Client: My target is nuclear transport factor 2 from Dictyostelium discoideum. The site mixes charged and hydrophobic side chains across helix and strand. How can an antibody Fv cover the greasy parts while giving partners to the polar groups it takes out of water?

Target: MQSVDPQVVGVGKQFVEHYYGIFDSNRAGLTQIYQQQTTLTWEGKFLSGADAIVKHIVELPFQQTNRKINSIDCQQTYQPGIMITVTGTLIIDGEAKNQLKFVQVFNLASNNGSFLLINDFFRLVLD

Starting Fv: VH: EVQLVQSGAEVKKPGESLKISCKASGYSFTSYWINWVRQMPGKGLEWMGRIYPGDSDTNYAGKFKDQVTISADKSISTAYLQWSSLKASDTAMYYCARHWDDSSGYFDYWGQGTLVTVSS VL: DIQMTQSPSSLSASVGDRVTITCRASQDIRNYLNWYQQKPGKAPKLLIYDASYLETGVPSRFSGSGSGTDFTFTISSLQPEDIATYYCQQYKNLPYTFGQGTKVEIK

Predicted starting complex, target first:
Amino acid sequence: MQSVDPQVVGVGKQFVEHYYGIFDSNRAGLTQIYQQQTTLTWEGKFLSGADAIVKHIVELPFQQTNRKINSIDCQQTYQPGIMITVTGTLIIDGEAKNQLKFVQVFNLASNNGSFLLINDFFRLVLD
Amino acid sequence: EVQLVQSGAEVKKPGESLKISCKASGYSFTSYWINWVRQMPGKGLEWMGRIYPGDSDTNYAGKFKDQVTISADKSISTAYLQWSSLKASDTAMYYCARHWDDSSGYFDYWGQGTLVTVSS
Amino acid sequence: DIQMTQSPSSLSASVGDRVTITCRASQDIRNYLNWYQQKPGKAPKLLIYDASYLETGVPSRFSGSGSGTDFTFTISSLQPEDIATYYCQQYKNLPYTFGQGTKVEIK
């Protein structure tokens, strides 16, 4: 029976929990996660490097965010690393009516026994 | 350090109201579900319901729906379990516990429990 | 509601024995099953999540396996501190449901 390595799934879920914990509490703290080589595509806008990425995220027109996670899928990559796809519902400023479905993809590269965020895609799922 | 600290033991009579609390610290309160679990004397664990403090979304097990109210006050990182009219059959230990997301419903941290005794 | 049935309800074993507890779901829950330990007078403690993953800090003598409807929890070498009641819990569907528990004692 084919399955994803449990260690890969564990690392991926821990990363997602950590990332959204910072995003939803203090977005400026994402400087701990984004690297100089990281790229983000946010709703089609391409951003490169930690400074540009974090500036963009801090300047989003939200004061508070929370999210309900629907799915987290993880796979080992040939890089090597971990590709993570997250689907869920973004809740803006504590308003239950302001729920926006989203997908986010993280690509983590292996680095000396740890993982670095290299690629990030964020999309609202409209319709 | 993640902690869930529950309010102290209660001794009540049938028909009285009660609100017990679960105060969270050491993590982002609005980003995790808080669950309530009942354990009647000498019995097993029963999931009662949960709340997502980020938007106050709640879910109840059917046998507890309309029997209790689950709420949260995010300004003080506290979840509540409330009865409008206690019954002797509500005598039990009540635990709060958290979990992160809908696809990972495992309770990694638990409160110490609140013993509720309801007798005439 | 998904019903969870544990077997046995109680057991006694000697220190060093291999202990096996089973948990059966009334419908397919894939691997959405957790195991908890509850020592007398204490809150439950998560040991195993998603059928087979050991929680941080849990001794390696504890293990879990299974998927679908049939799950197994094993203590490879029972220790005196393992006296507790063990519960399985599914989270495939709301309401979350627990097994009735298995009380483990040292004889």

Consultant: We can weigh each mutant against the baseline, the best design so far. None of these binders has been made or assayed; structures and outcomes alike are predictions. Numbering runs sequentially along each chain, not by an antibody scheme.

Client: The starting Fv has no reliable placement, so no contacts can be assigned. Is it bad news for binding to change heavy-chain W to Y at position 100, D to N at 101 and S to N at 103?

Consultant: Yes, predicted binding is worse, so the baseline stays. The mutant is also unplaced, leaving no contacts to explain why.

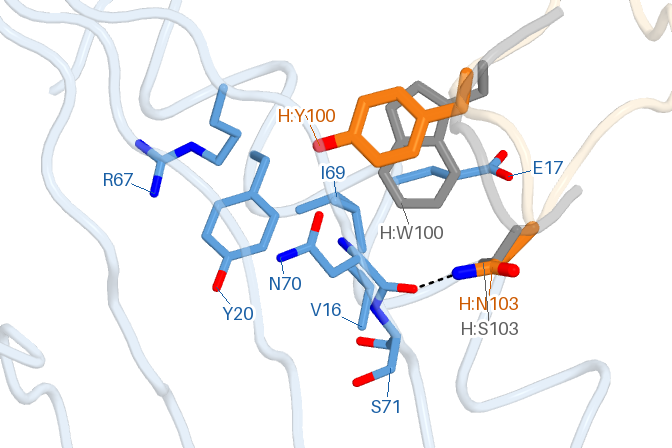
Heavy-chain W to Y at 100 and S to N at 103 near target E17, Y20, I69 and N70, with old side chains gray, new ones orange and target residues blue. Here and below, any dashes link polar atoms that lie close in one sampled model; the text counts only contacts that most of the models share.

Client: Would you expect heavy-chain Y to N at position 32 and Y to Q at 52, again without known contacts, to loosen the hold?

Consultant: Yes, the modelled hold loosens, and both tyrosines stay. Losing aromatic surface may matter, but with no dependable pose that is a guess.

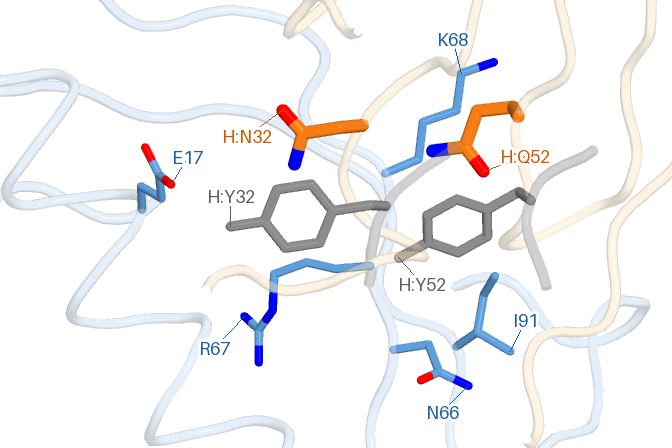
Heavy-chain Y to N at 32 and Y to Q at 52, with target E17, R67, K68 and I91.

Client: Is the version with heavy-chain W to Y at position 100, D to E at 102 and Y to W at 106 a better binder than the baseline?

Consultant: No, they are predicted to be on par. These conservative changes leave the placement unresolved, and none is kept.

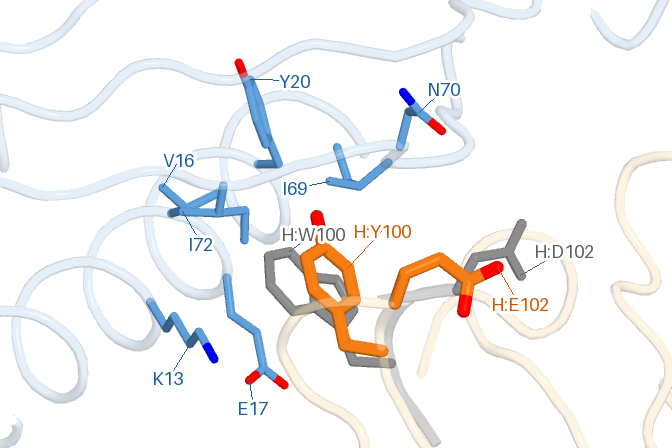
Heavy-chain W to Y at 100 and D to E at 102, with target K13, E17, I69 and N70.

Client: Is it bad news to pair heavy-chain N to Y at position 59 with W to Y at 100, still without contacts to go on?

Consultant: No, predicted binding improves greatly, and this becomes the baseline. A credible pose appears, with heavy-chain Y100 against target E17, I69 and I72, while heavy-chain Y59 makes no lasting contact. A ring with a polar tip plausibly suits that mixed patch. Still, the same change appears in earlier mutants that bring no gain, so its companions matter.

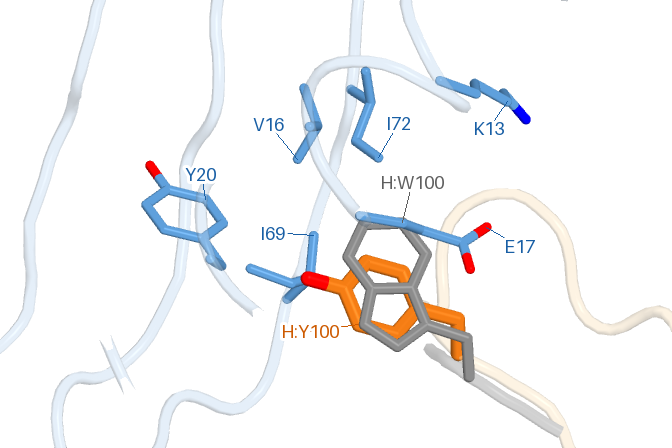
Heavy-chain W to Y at 100, with target E17, I69 and I72.

Client: Heavy-chain Y52 now hydrogen-bonds to the target's R67 backbone and rests on K68 and I91. Heavy-chain D101 lies against target I69 and I72. Would Y to W at position 52 with D to L at 101 loosen the hold?

Consultant: Yes, the predicted hold is far weaker, and both are dropped. The pose becomes uncertain. Tryptophan may not fit where tyrosine does, or position 101 may need polarity despite its hydrophobic neighbours.

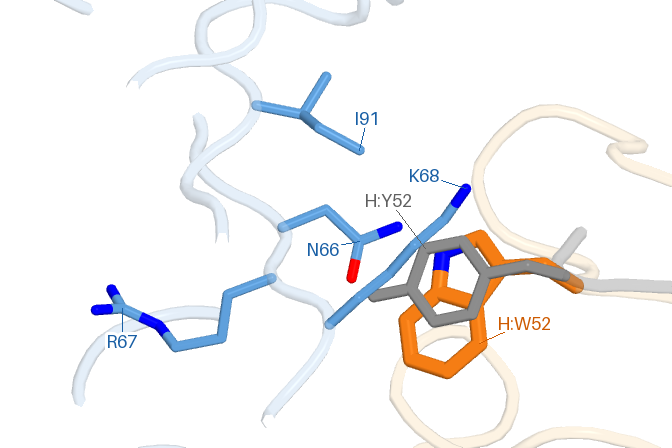
Heavy-chain Y to W at 52, with target N66, R67, K68 and I91.

Client: Heavy-chain S104 hydrogen-bonds to target K13, which heavy-chain Y106 only grazes. Does S to W at position 104 with Y to K at 106 make a better binder?

Consultant: No, a much poorer one by prediction, with no trustworthy placement, so the baseline stands. A new lysine near target K13 could be repelled, though the changes cannot be separated here.

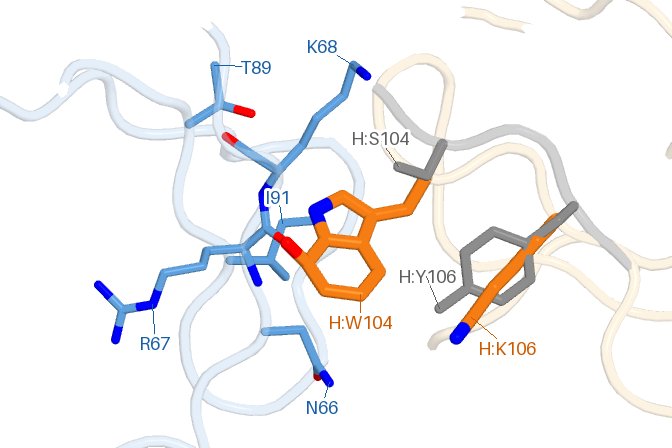
Heavy-chain S to W at 104 and Y to K at 106, with the old binder overlaid on the new pose near target N66, K68 and I91.

Client: Take heavy-chain S to R at position 28, Y back to N at 59 and S to W at 104. Of the old residues, only S104 steadily touches the target, at K13. Is that bad news?

Consultant: No, it is good news for computed binding, and all three enter the baseline. Heavy-chain R28 hydrogen-bonds to the backbone of target D24 and T65 and lies against D24 and S25. Heavy-chain W104 bonds to the target's K13 backbone and covers K13, V16, E17, I69 and I72. Either could drive the gain, and contacts shift elsewhere too. Evidently tyrosine at 59 is dispensable here, and tryptophan at 104 can be accommodated with tyrosine at 106.

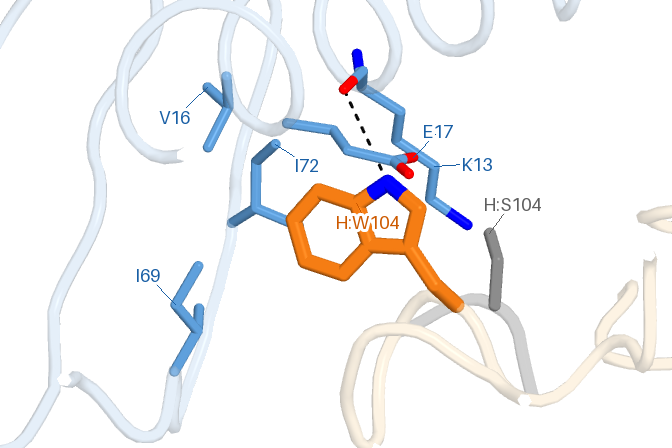
Heavy-chain S to W at 104, with the old binder overlaid on the new pose near target K13, V16, E17, I69 and I72.

Client: Heavy-chain S31 brushes target D24 and N66, and light-chain Y53 rests on target Q7 and G10. Would heavy-chain S to H at position 31 with light-chain Y to N at 53 loosen the hold?

Consultant: Yes, the expected hold loosens sharply, and neither is kept. No reliable pose remains. Histidine may crowd its neighbours, or asparagine may fail to replace the tyrosine's packing.

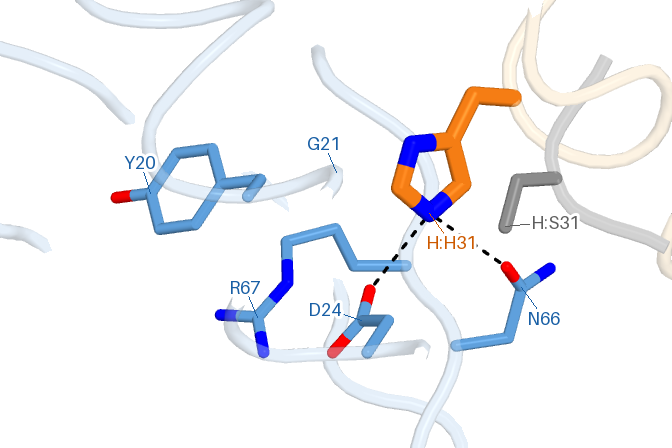
Heavy-chain S to H at 31, with target Y20, D24 and N66.

Client: Is the binder better with heavy-chain S to N at position 31, beside target D24 and N66, and W to T at 104, replacing the ring that spans helix and strand?

Consultant: No, it is predicted to be poorer, so the baseline stays. Heavy-chain N31 gains hydrogen bonds to target D24 and N66, but heavy-chain T104 hardly reaches target K13. The lost packing probably outweighs the new bonds.

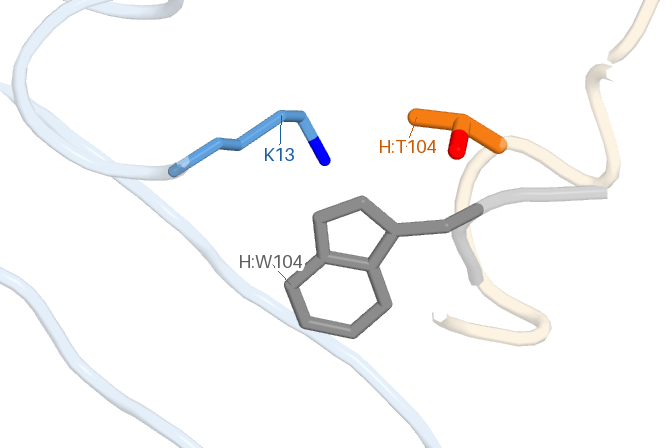
Heavy-chain W to T at 104, with the old binder overlaid on the new pose near target K13.

Client: Light-chain D50 forms a salt bridge with target K13, while light-chain E55 has no stable contact. Is D to E at position 50 with E to Q at 55 bad news?

Consultant: Yes, modelled binding falls, and the pair is dropped. The salt bridge survives, but heavy-chain D101 loses contact with target K68 and the I69 backbone, while other bonds form. The longer acid may nudge the pose, though the contacts give no clear explanation.

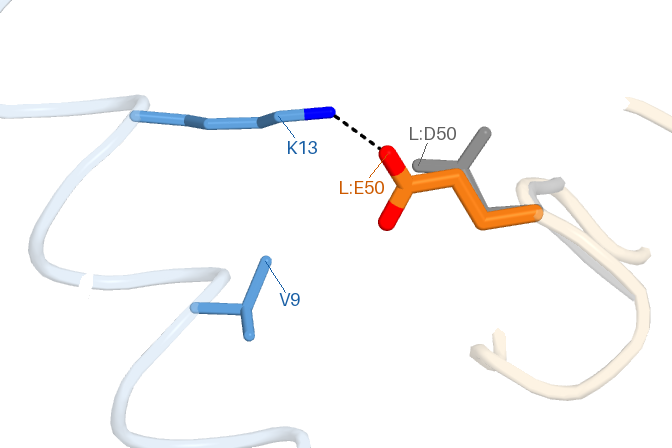
Light-chain D to E at 50, with the old binder overlaid on the new pose near target V9 and K13.

Client: Consider heavy-chain S to N at position 31 and D to Q at 102, with light-chain D to Y at 50 and E to Q at 55. Heavy-chain D102 only skims target I69, and light-chain D50 holds that salt bridge. Would the hold loosen?

Consultant: No, it is predicted to tighten, and this becomes the baseline. Heavy-chain N31 hydrogen-bonds to target D24, N66 and the Y20 backbone. Heavy-chain Q102 pairs backbone to backbone with target I69 and N70. Neither new light-chain residue makes steady contact, but heavy-chain D101 takes over the salt bridge to target K13. Better polar pairing is a plausible cause, with no single change isolated.

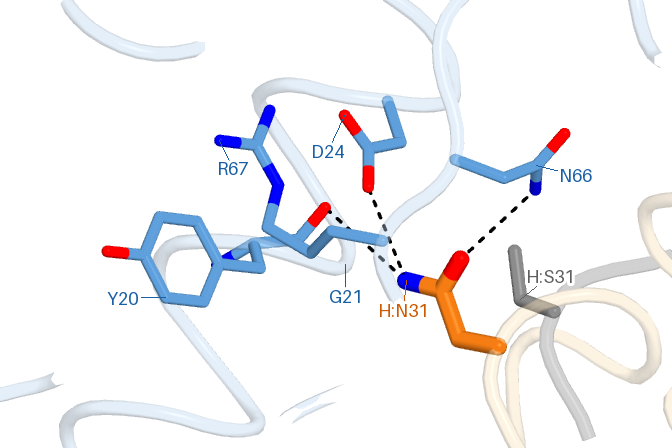
Heavy-chain S to N at 31, with target Y20, D24 and N66.

Client: Light-chain Y50 has no regular partner on the target. Does Y to W at position 50 give a better binder?

Consultant: No, computed binding is about level, so tyrosine stays. Tryptophan finds no partner either, which probably explains the tie.

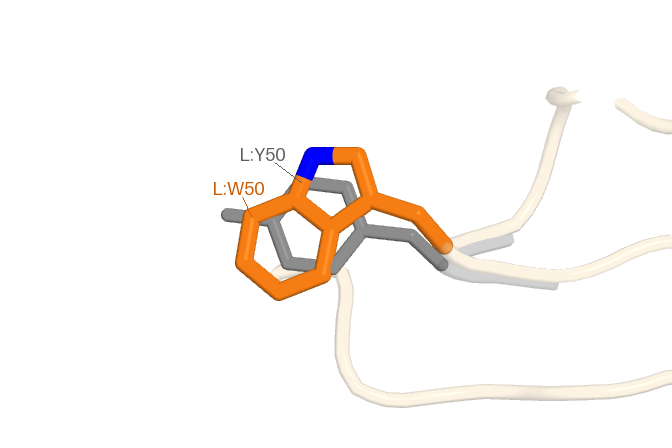
Light-chain Y to W at 50, with no target residue near enough to draw.

Client: Heavy-chain Q102 bonds to the target backbone at I69 and N70, heavy-chain S103 does so at N70 and I72, and heavy-chain G105 has no lasting contact. Is Q to D at position 102, S to T at 103 and G to A at 105 bad news?

Consultant: No, neither good nor bad in the prediction, and the baseline is retained. Both 102 and 103 still pair with the target's N70 backbone, and heavy-chain A105 stays unengaged. Bonds made through the main chain probably tolerate some variety of side chain.

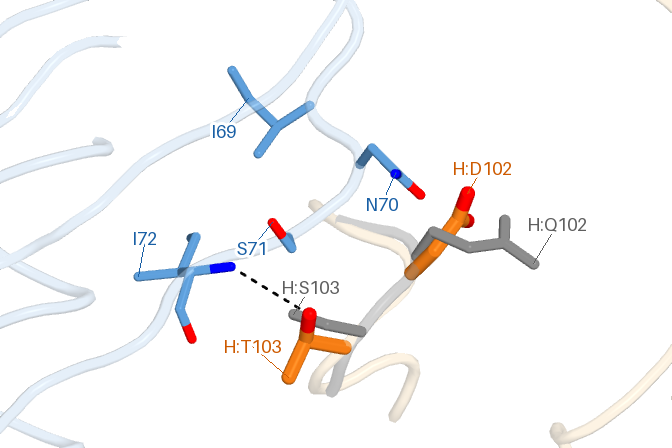
Heavy-chain Q to D at 102 and S to T at 103, with target I69, N70, S71 and I72.

Client: Heavy-chain N31 bonds to target Y20, D24 and N66, while heavy-chain D101 pairs with target K13 and touches I69 and I72. Would N to Y at position 31 with D to H at 101 loosen the hold?

Consultant: Yes, the predicted loss is large, and both are rejected. The placement becomes unreliable. A ring at 31 may disrupt the hydrogen bonds, and histidine cannot supply the negative charge for the salt bridge.

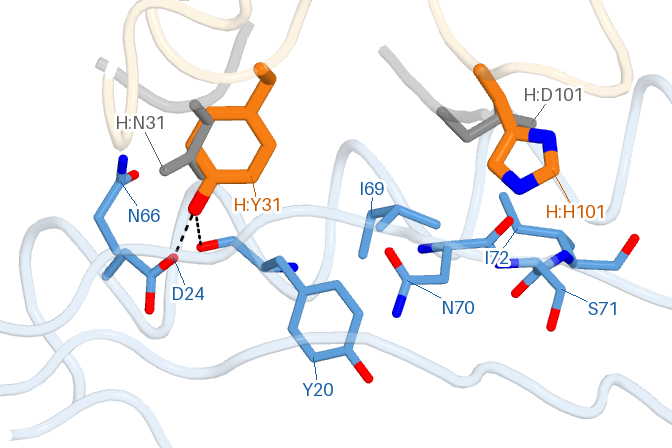
Heavy-chain N to Y at 31 and D to H at 101, with target D24, N66, I69 and I72.

Client: Which design comes out best overall?

Consultant: The one carrying heavy-chain R28, N31, Y100, Q102 and W104 with light-chain Y50 and Q55. Its modelled interface is confident, and its predicted binding is far better than at the start.

Final Fv: VH: EVQLVQSGAEVKKPGESLKISCKASGYRFTNYWINWVRQMPGKGLEWMGRIYPGDSDTNYAGKFKDQVTISADKSISTAYLQWSSLKASDTAMYYCARHYDQSWGYFDYWGQGTLVTVSS VL: DIQMTQSPSSLSASVGDRVTITCRASQDIRNYLNWYQQKPGKAPKLLIYYASYLQTGVPSRFSGSGSGTDFTFTISSLQPEDIATYYCQQYKNLPYTFGQGTKVEIK

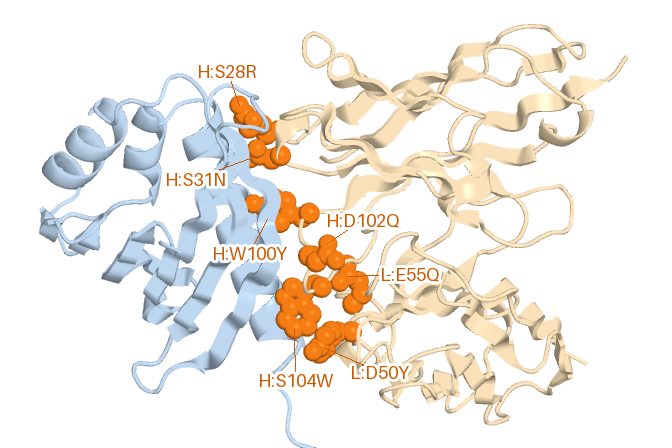
The whole final complex, with the target pale blue, the binder pale orange and side chains that differ from the start as orange spheres.

Client: So what does this target want from a binder?

Consultant: The predictions favor aromatics on the third heavy-chain binding loop: Y100 across target K13, V16, E17, I69 and I72, and W104, which in the final model rests on target V9 and bonds to the I72 backbone. Between them, they favor an acid at 101 for target K13, and backbone pairing from 102 and 103 around target N70.

Further out, they favor heavy-chain R28 and a compact amide at 31 near target D24. Heavy-chain Y52, D55 and D57 surround target K68 with a ring and acids, while light-chain Y53 covers target V4, P6 and V9.

They disfavor rings at heavy-chain 31, losing the acid at 101, shrinking 104, lysine at 106, and replacing the tyrosines at heavy-chain 32 and 52 or light-chain 53. Each of those warnings comes from combined changes, so each remains an inference.